Substitutions in a minibinder against Stentor coeruleus calmodulin

The target is calmodulin from Stentor coeruleus: MEFSEKLSEVFNVLDKNDSKTIPISSLGKGLRASGLNPTESQIKEYVDGAELLNGNFIDFKEFEKIANKCKDANLVTKDEVMGYFESFDLNKEEYLSYEDLKKALCTSGDKLEEKDIDVLMKDFDRDNSGRINIRDFVEGLFNS

The starting binder is: MLSEEERYERLSKRFSGPQLEAILDFIQRKVLQRRFNRFRKEYRKEMAELYKRVRSEEEYREFKRLAKEKLEEILEIFP

The predicted pose of the binder on its target:
């Protein structure tokens, strides 16, 4: 699916009143649903900038402009994500157990739910060993 | 000598506090994006089949309303 098609689809859904605008508070959701991964700090920057120029609502042209800026920004690298998960692989087995994933993703930050971990295990634990390979998982996240 | 303390020490040697926050946020959002993309794929298949059965302007307006409603539900995956 083309990036511009993703942007248009997401914008139209978030435009609940068919006003050709979306609330600025929806910007983070819109960017992430479009396949982008801005940090919370970047979203705040985009929101503050848009609010100053446009008020509490933005049109598709402004949404697309912000999305393209976000697309071009420096992003979290595969090596950084690998490094994060390696910290949970205390025995250097190159695998993460269900419990390792819970500790990594469900206890800090914008905590995921156990059902999210269940889906990951279903997708990546193909031999039903109770563990997932770190590299396979990180590759899967980046090739979503 | 707890595994949590060893983990924290490893992370703090590699990454600053702000870096760790960005990395964790990215990972958590990618997991949610993966789930969203799976539902979007199924949604598109379902909507394509329903569109084949649309015969009138009234049915088309109802189809558009349903399509928007279903995708809106899927977007709730993101906070």
């Amino acid at each position: 699916m083309e990036f511009s098609e993703k942007l248009s689809e997401v914008f139209n859904v978030l435009d609940k009143n068919d006003s050709k605008t979306i609330p600025i508070s929806s910007l983070g959701k819109g960017l992430r649903a479009s396949g982008l991964n801005p940090t919370e700090s970047q979203i705040k920057e985009y929101v503050d900038g848009a609010e100053l120029l446009n008020g509490n609502f933005i049109d598709f042209k402004e949404f697309e402009k912000i999305a393209n800026k976000c697309k071009d920004a420096n992003l979290v690298t595969k090596d950084e994500v690998m490094g994060y998960f390696e910290s949970f692989d205390l025995n250097k087995e190159e695998y993460l157990s269900y419990e390792d994933l819970k500790k990594a993703l469900c206890t800090s930050g914008d905590k995921l739910e156990e059902k999210d971990i269940d889906v990951l295990m279903k997708d990546f634990d193909r031999d039903n060993s109770g563990r997932i390979n770190i590299r396979d998982f990180v590759e899967g996240l980046f090739n979503s | 000598m707890l595994s949590e303390e060893e983990r924290y020490e490893r992370l703090s040697k590699r990454f600053s506090g702000p870096q760790l926050e960005a990395i964790l946020d990215f990972i958590q959002r990618k997991v949610l994006q993966r789930r969203f993309n799976r539902f979007r794929k199924e949604y598109r298949k379902e909507m394509a089949e329903l569109y084949k059965r649309v015969r009138s302007e009234e049915e088309y307006r109802e189809f558009k309303r349903l399509a928007k409603e279903k995708l809106e539900e899927i977007l709730e995956i993101f906070p």

All structures and outcomes here are computed, so statements about binding describe predicted interface quality, untested by experiment.

What happens with R7M/R35F/L75M? Binder R7 rests on target F88, R35 pairs with target D116 near the like-charged K115, and L75 touches target V13 and L14. The trial is computed to be favorable and becomes the working design. M7 keeps the same partner, F35 lies against target D116, V119 and L120, and M75 extends its reach to target K29 and A33. Less repulsion and more nonpolar contact probably help, though no substitution is tested alone.

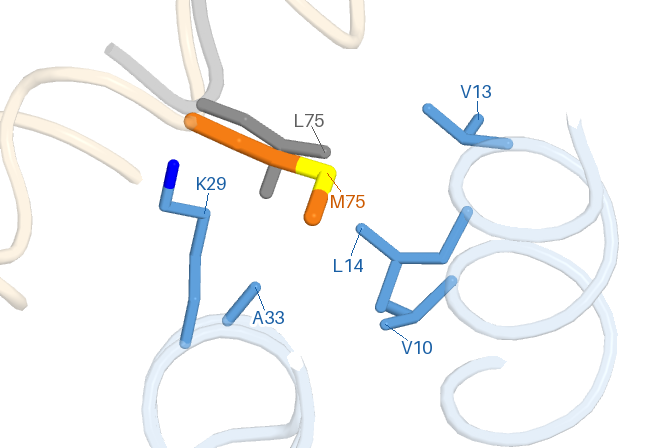
L75M is shown with the old side chain gray, the new one orange, and target V10, V13, L14, K29 and A33 blue. Each close-up shows one of several predicted models, with close polar atoms joined by dashes; a bond that most other predictions lack is treated as absent in the text.

How does E4G/F26Y/Q33L fare? Binder E4 has no steady partner, F26 touches target N37, V76, V81 and F142, and Q33 hydrogen-bonds to target R32, L36 and N37. Predicted binding is about unchanged, and the working design stays. Y26 keeps its neighbors and adds a backbone hydrogen bond to target N37, while L33 loses the glutamine's bonds. These effects may cancel, or each may be small.

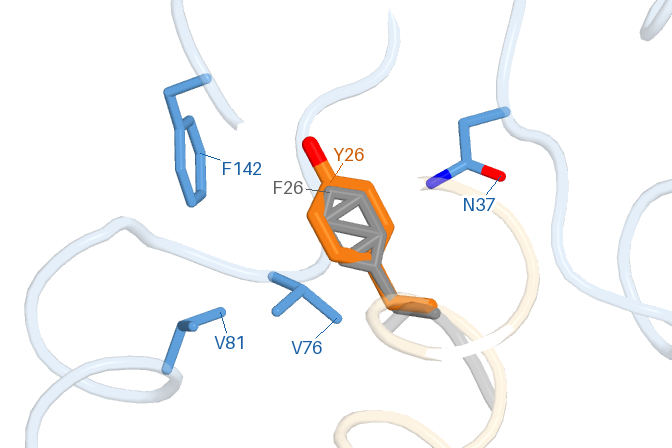
F26Y is shown with target N37, V76, V81 and F142.

What does Q19K/K30N/R34Y/F36Y do? Binder Q19 hydrogen-bonds to target E80, K30 touches target L141, R34 pairs with target D123 beside F124, and F36 rests on target A33. The result is more likely to bind, by the model, and all four substitutions carry forward. K19 forms a salt bridge with target E80, N30 bonds to target N37 and S144, and Y36 bonds to the backbone of target A33. Y34 hydrogen-bonds to target D123 and adds L120, suggesting that a ring with a hydroxyl suits this partly polar, partly hydrophobic patch.

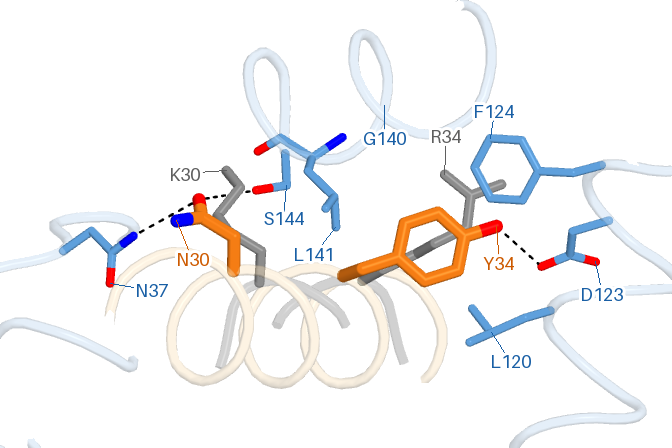
R34Y/K30N is shown with target residues including N37, L120, D123, F124 and S144.

What follows from L20K/R40E/F78E? Binder L20 touches target Y84, R40 pairs with target E9, and F78 lies on target R32 and A33. This set is computed to be strongly unfavorable and is dropped. K20 still reaches target Y84, but E78 has no lasting contact, and E40 pairs with target K6 while sitting near the negative E9. Lost aromatic packing and charge repulsion are plausible causes.

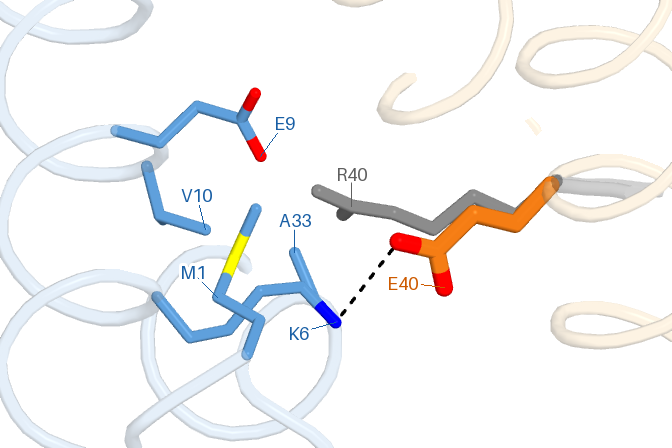
R40E is shown with target M1, K6, E9, V10 and A33.

How does the interface respond to F26W/R38K/P79D? Binder F26 sits against target V76, V81, L141 and F142, R38 contacts target V119 and D123, and P79 only grazes target K29, R32 and E40. The combination is computed to be favorable and becomes the working design. W26 and K38 keep the same partners, while D79 gains a salt bridge to target K29, which binder E76 gives up. The new pairing or fuller packing by the larger ring could account for the gain.

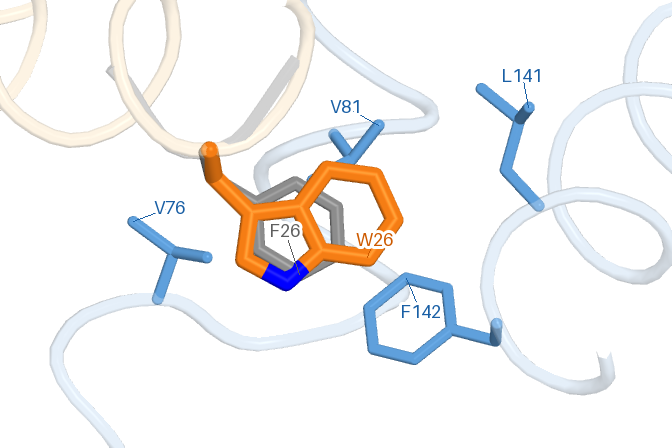
F26W is shown with target V76, V81, L141 and F142.

What about Y34H/L71A/F78D? Binder Y34 spans target L120, D123, F124, L141 and S144, L71 touches target E9 and V13, and F78 covers target K29, R32 and A33. By the model, this variant is much less likely to bind, so it is set aside. H34 retains only target D123 and F124, A71 scarcely reaches target V13, and D78 makes just a backbone hydrogen bond to target K29. Packing shrinks at all three sites, which probably explains the loss.

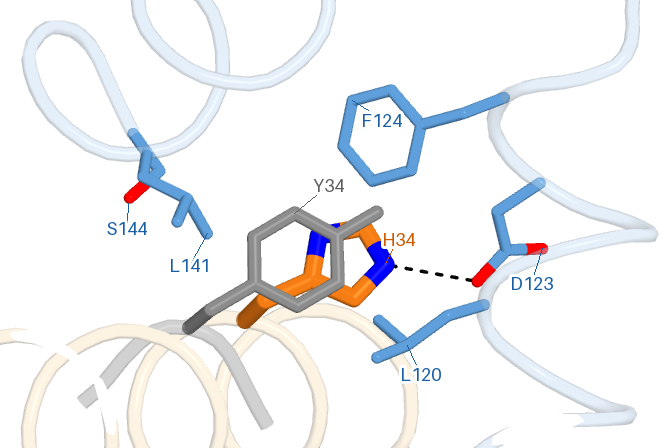
Y34H is shown with target L120, D123, F124, L141 and S144.

What is the effect of R14F/K68P/L71M/F78S? Binder R14 engages target G83 and E86, K68 and L71 share target V13, and F78 covers target K29, R32 and A33. The trial is computed to be very unfavorable and is not kept. The binder shifts, and none of the four new residues holds a steady contact. Proline may distort the third helix, compounding the loss of a salt bridge and a packed ring.

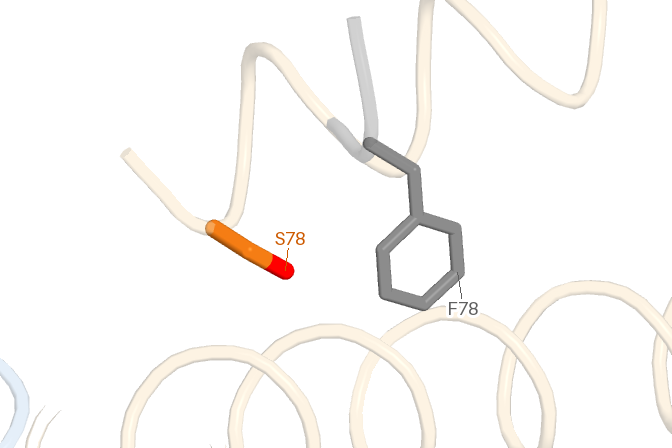
F78S is shown with the old binder laid onto the new pose and no target residue close enough to draw.

Where does I27M/K38V/D79N lead? Binder I27 touches target Y84, F85 and S108, while K38 and D79 pair with target D123 and K29, respectively. Binding is less likely, by the model, and the working design stands. M27 still meets target Y84 and F85 and adds L105, but V38 and N79 lose both salt bridges, the likeliest cost.

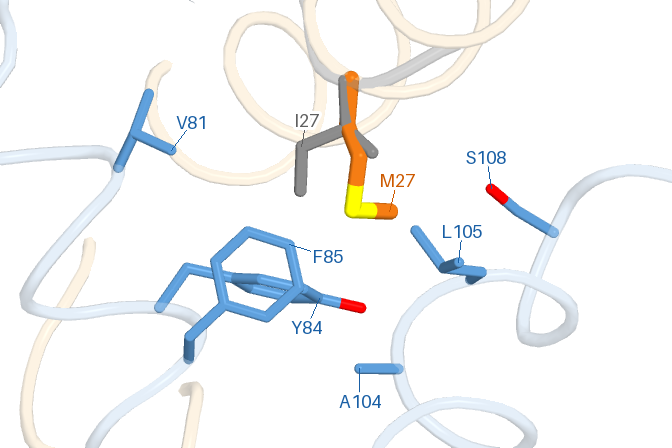
I27M is shown with target residues including Y84, F85, L105 and S108.

How does M1I/L24E/R29L compare? Binder M1 touches target K103, L24 meets target Y84, T107 and S108, and R29 bonds to the backbone of target N37 and rests on T39. These substitutions are computed to be unfavorable and are left behind. I1 loses contact, E24 loses target T107, and L29 lies against target R32 and N37 without the hydrogen bond. That missing bond and a charge beside target Y84 may both matter.

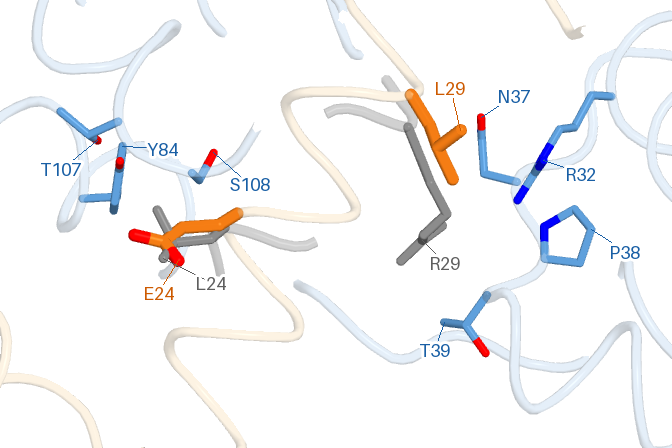
R29L/L24E is shown with target residues including N37, T39, Y84 and T107.

What comes of L20I/Q33M/F78P/D79R? Binder L20 touches target Y84, Q33 bonds to the backbone of target R32 and L36, and F78 and D79 both engage target K29. The variant is less likely to bind, by the model, and is discarded. I20 and P78 hardly reach the target, M33 rests on target G35, and R79 pairs with target D110 instead. Since losing the Q33 bonds is tolerated in an earlier trial, the altered binder tail seems the stronger suspect.

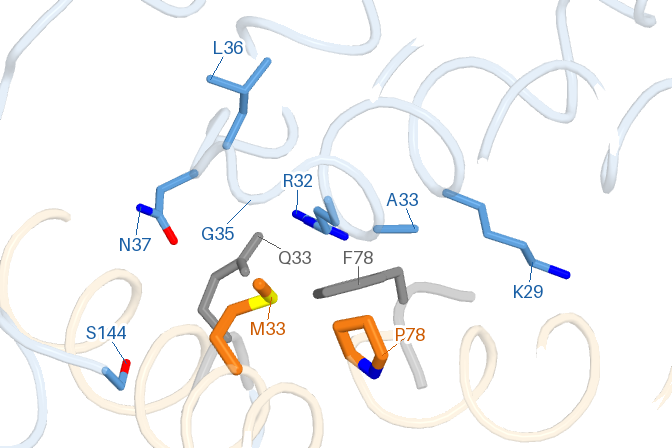
Q33M/F78P is shown with target residues including K29, R32, G35 and L36.

What changes with L32R/Y36E/N37T/E72D? Binder L32 grazes target K111, binder Y36 and N37 bond to the target backbone at A33 and S144, and E72 pairs with target K16. The set is computed to be markedly unfavorable and is not adopted. R32 and E36 gain salt bridges to target D110 and K6, D72 keeps its pairing, and T37 loses contact. The added charge pairs apparently cannot replace the ring and the bonds to the target backbone.

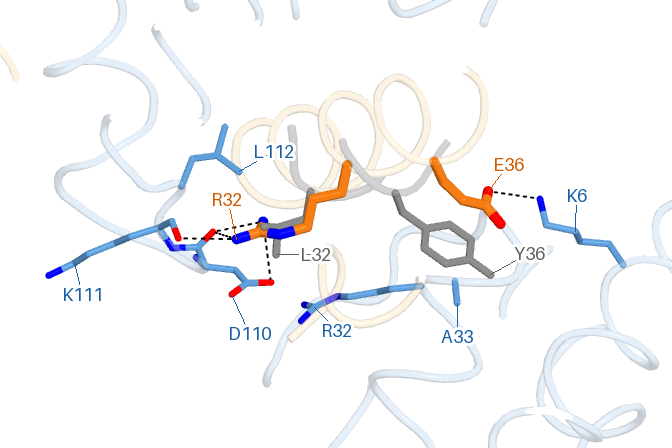
L32R/Y36E is shown with target residues including K6, A33, D110 and L112.

How does W26I/V31W/L32Q turn out? Binder W26 contacts target V76, V81, L141 and F142, V31 sits against target L112 and L141, and L32 grazes target K111. By the model, binding becomes far less likely, and the working design is retained. I26 keeps target V76 and F142, Q32 has no steady partner, and W31 trades target L141 for K111. Tryptophan may be too bulky for the site that valine occupies.

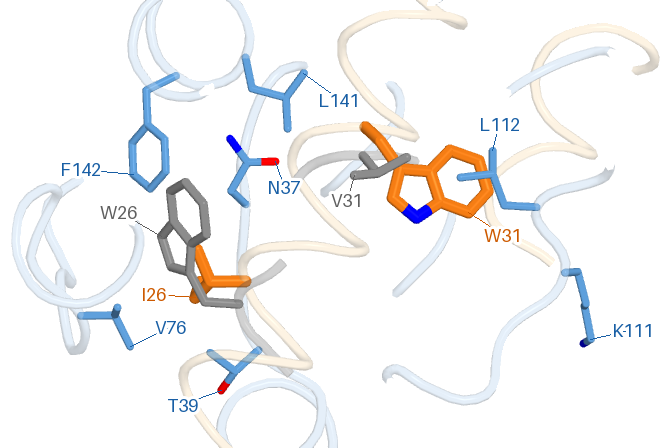
W26I/V31W is shown with target residues including V76, L112, L141 and F142.

What results from M7W/I23K/I27Y/K68N? Binder M7 touches target F88, I23 and I27 share target Y84, and K68 engages target N12 and V13. This trial is computed to be strongly unfavorable and is dropped. W7 adds target S87, N68 nearly loses contact, K23 exchanges its packing for a salt bridge with target E80, and Y27 leaves target F85 for V76, E80 and V81. Charge and bulk probably disturb the fit around target Y84.

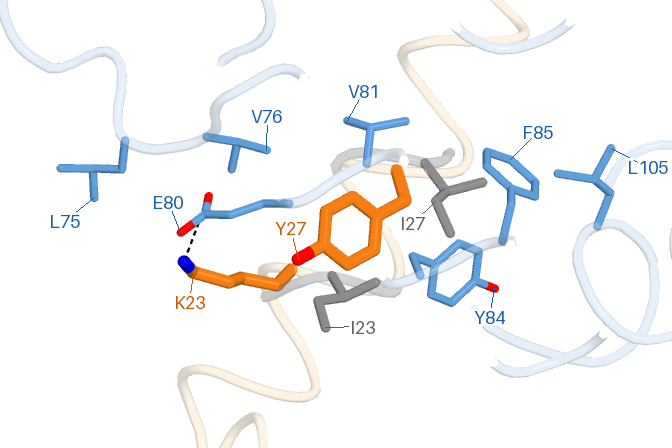
I27Y/I23K is shown with target residues including E80, V81, Y84 and F85.

What does R14T/Y34E/K38G/M75Q bring? Binder R14 pairs with target E86, Y34 and K38 both hold target D123, and M75 lies among target V13, L14, K29 and A33. The result is far less likely to bind, by the model, and is not kept. The binder cannot be placed reliably, so no contacts explain the outcome. Chemically, a glutamate near target D123 and a polar residue in methionine's place look costly, as do two lost salt bridges.

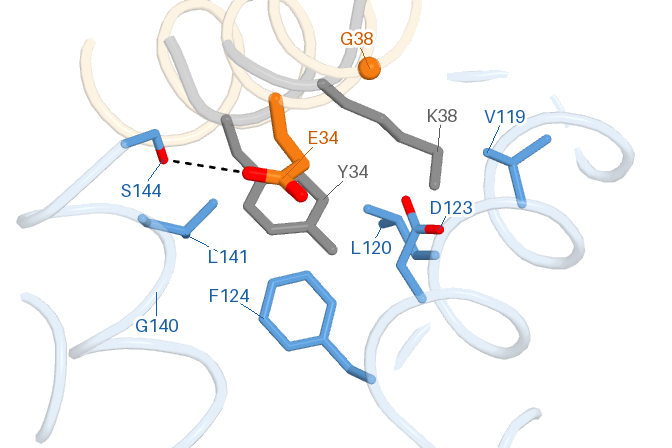
Y34E/K38G is shown with target residues including V119, L120, D123 and F124.

How does R29W/L71Y/F78M perform? Binder R29 engages target N37 and T39, L71 touches target E9 and V13, and F78 covers target K29, R32 and A33. The combination is computed to be unfavorable, leaving the working design in place. W29 moves to target R32 and K111, Y71 adds a hydrogen bond to target E9, and M78 loses target K29. The new bond seemingly does not offset the contacts given up.

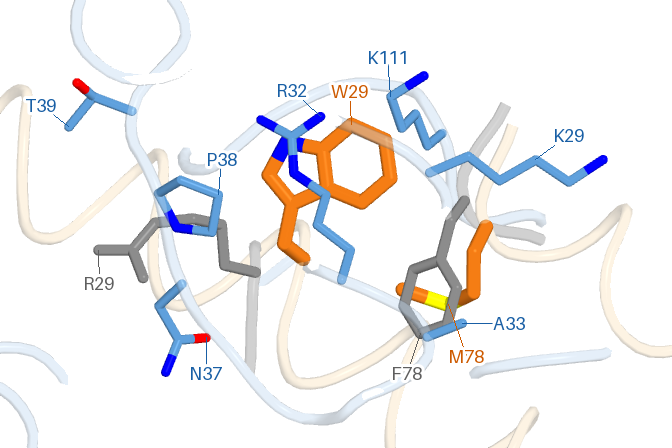
F78M/R29W is shown with target residues including K29, R32, N37 and K111.

What happens with A22L/R29A/L32V/R40Q? Binder A22 and L32 only brush the target, R29 bonds to the backbone of target N37, and R40 pairs with target E9 and lies against K6. This variant is less likely to bind, by the model, and is set aside. None of the new residues makes more than a glancing contact, so removing both arginines without compensation is the probable cost.

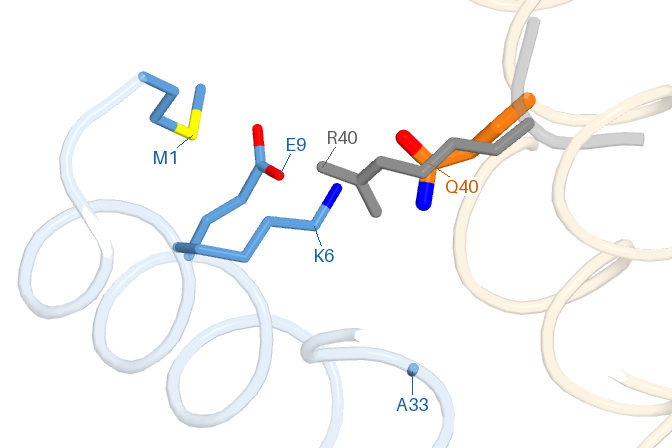
R40Q is shown with target M1, K6, E9 and A33.

What is the effect of M7L/W26V/R40W? Binder M7 touches target F88, W26 contacts target V76, V81, L141 and F142, and R40 meets target K6 and E9. The trial is computed to be roughly neutral and is not carried forward. L7 keeps its partner, V26 touches target N74, V76 and F142, and W40 lies on target M1 and K6. Neither the ring at binder position 26 nor the salt bridge at 40 appears essential, although new packing may mask their loss.

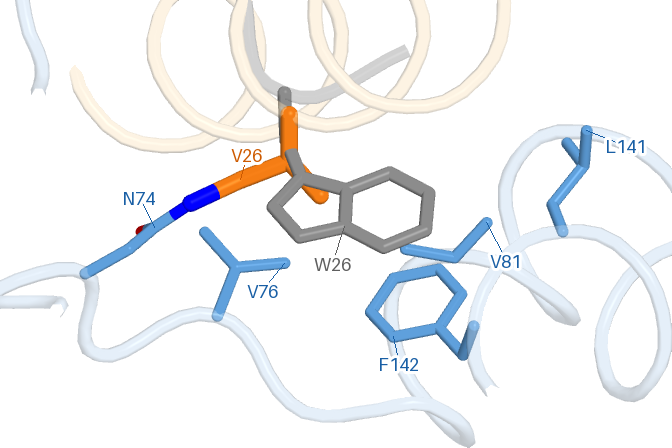
W26V is shown with target N74, V76, V81, L141 and F142.

How does L20Q/L24F/L32A/R40Y fare? Binder L20 and L24 share target Y84, L32 grazes target K111, and R40 meets target K6 and E9. By the model, binding is about as likely as before, and the working design stays. Q20 and A32 make little or no contact, F24 touches target Y84 and D110, and Y40 rests on target K6 while hydrogen-bonding to E9. The two rings plausibly stand in for the residues they replace.

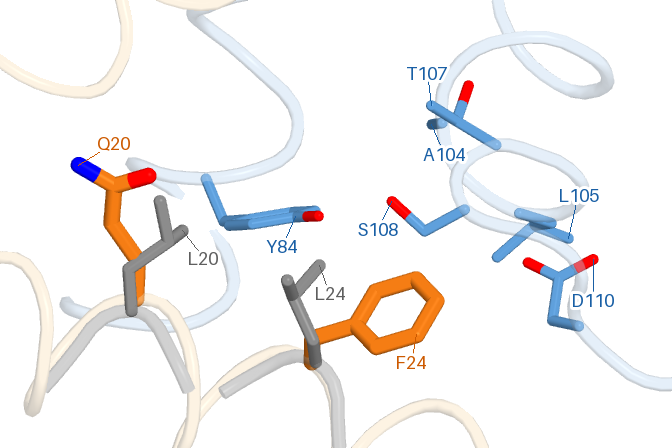
L24F/L20Q is shown with target residues including Y84, T107, S108 and D110.

The best design overall combines R7M/R35F/L75M, Q19K/K30N/R34Y/F36Y and F26W/R38K/P79D, and by the model it is far more likely to bind than the starting binder. Its sequence is: MLSEEEMYERLSKRFSGPKLEAILDWIQRNVLQYFYNKFRKEYRKEMAELYKRVRSEEEYREFKRLAKEKLEEIMEIFD

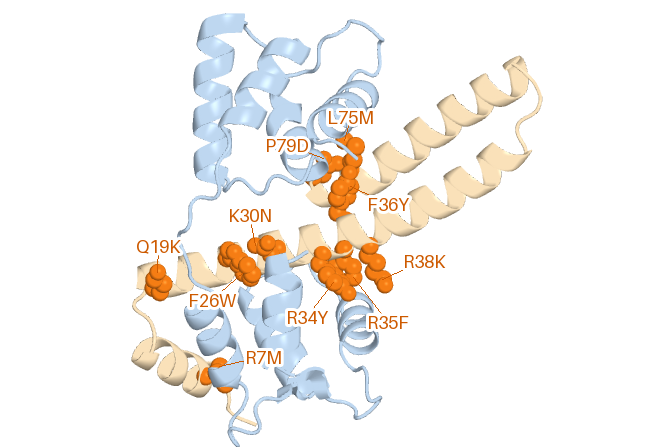
The whole final complex is shown with the target pale blue, the binder pale orange and the side chains that differ from the start as orange spheres.

Because substitutions always come in groups, preferences at single positions are inferences. The predictions favor a hydrophobic face on the binder's second helix: I23, L24 and I27 around target Y84, compact V31 against target L112 and L141, and aromatic Y34 and F35 by target L120. On the third helix they favor L71, M75 and F78 across target V13, L14, K29 and A33. Around this packing, they favor positive binder residues at 14, 19 and 38 facing target E86, E80 and D123, an acid at 79 facing target K29, and hydrogen-bond donors at 29, 30, 34 and 36.

Binder positions 7, 20, 26 and 32 allow some variety, and 40 accepts arginine, tryptophan or tyrosine. The predictions disfavor sets that put charge at binder positions 23 or 24, large rings at 27 or 31, or acids at 34, 36 or 78, along with every tested set that replaces R29 or F78. Above all, they favor keeping hydrophobic packing over trading it for new salt bridges.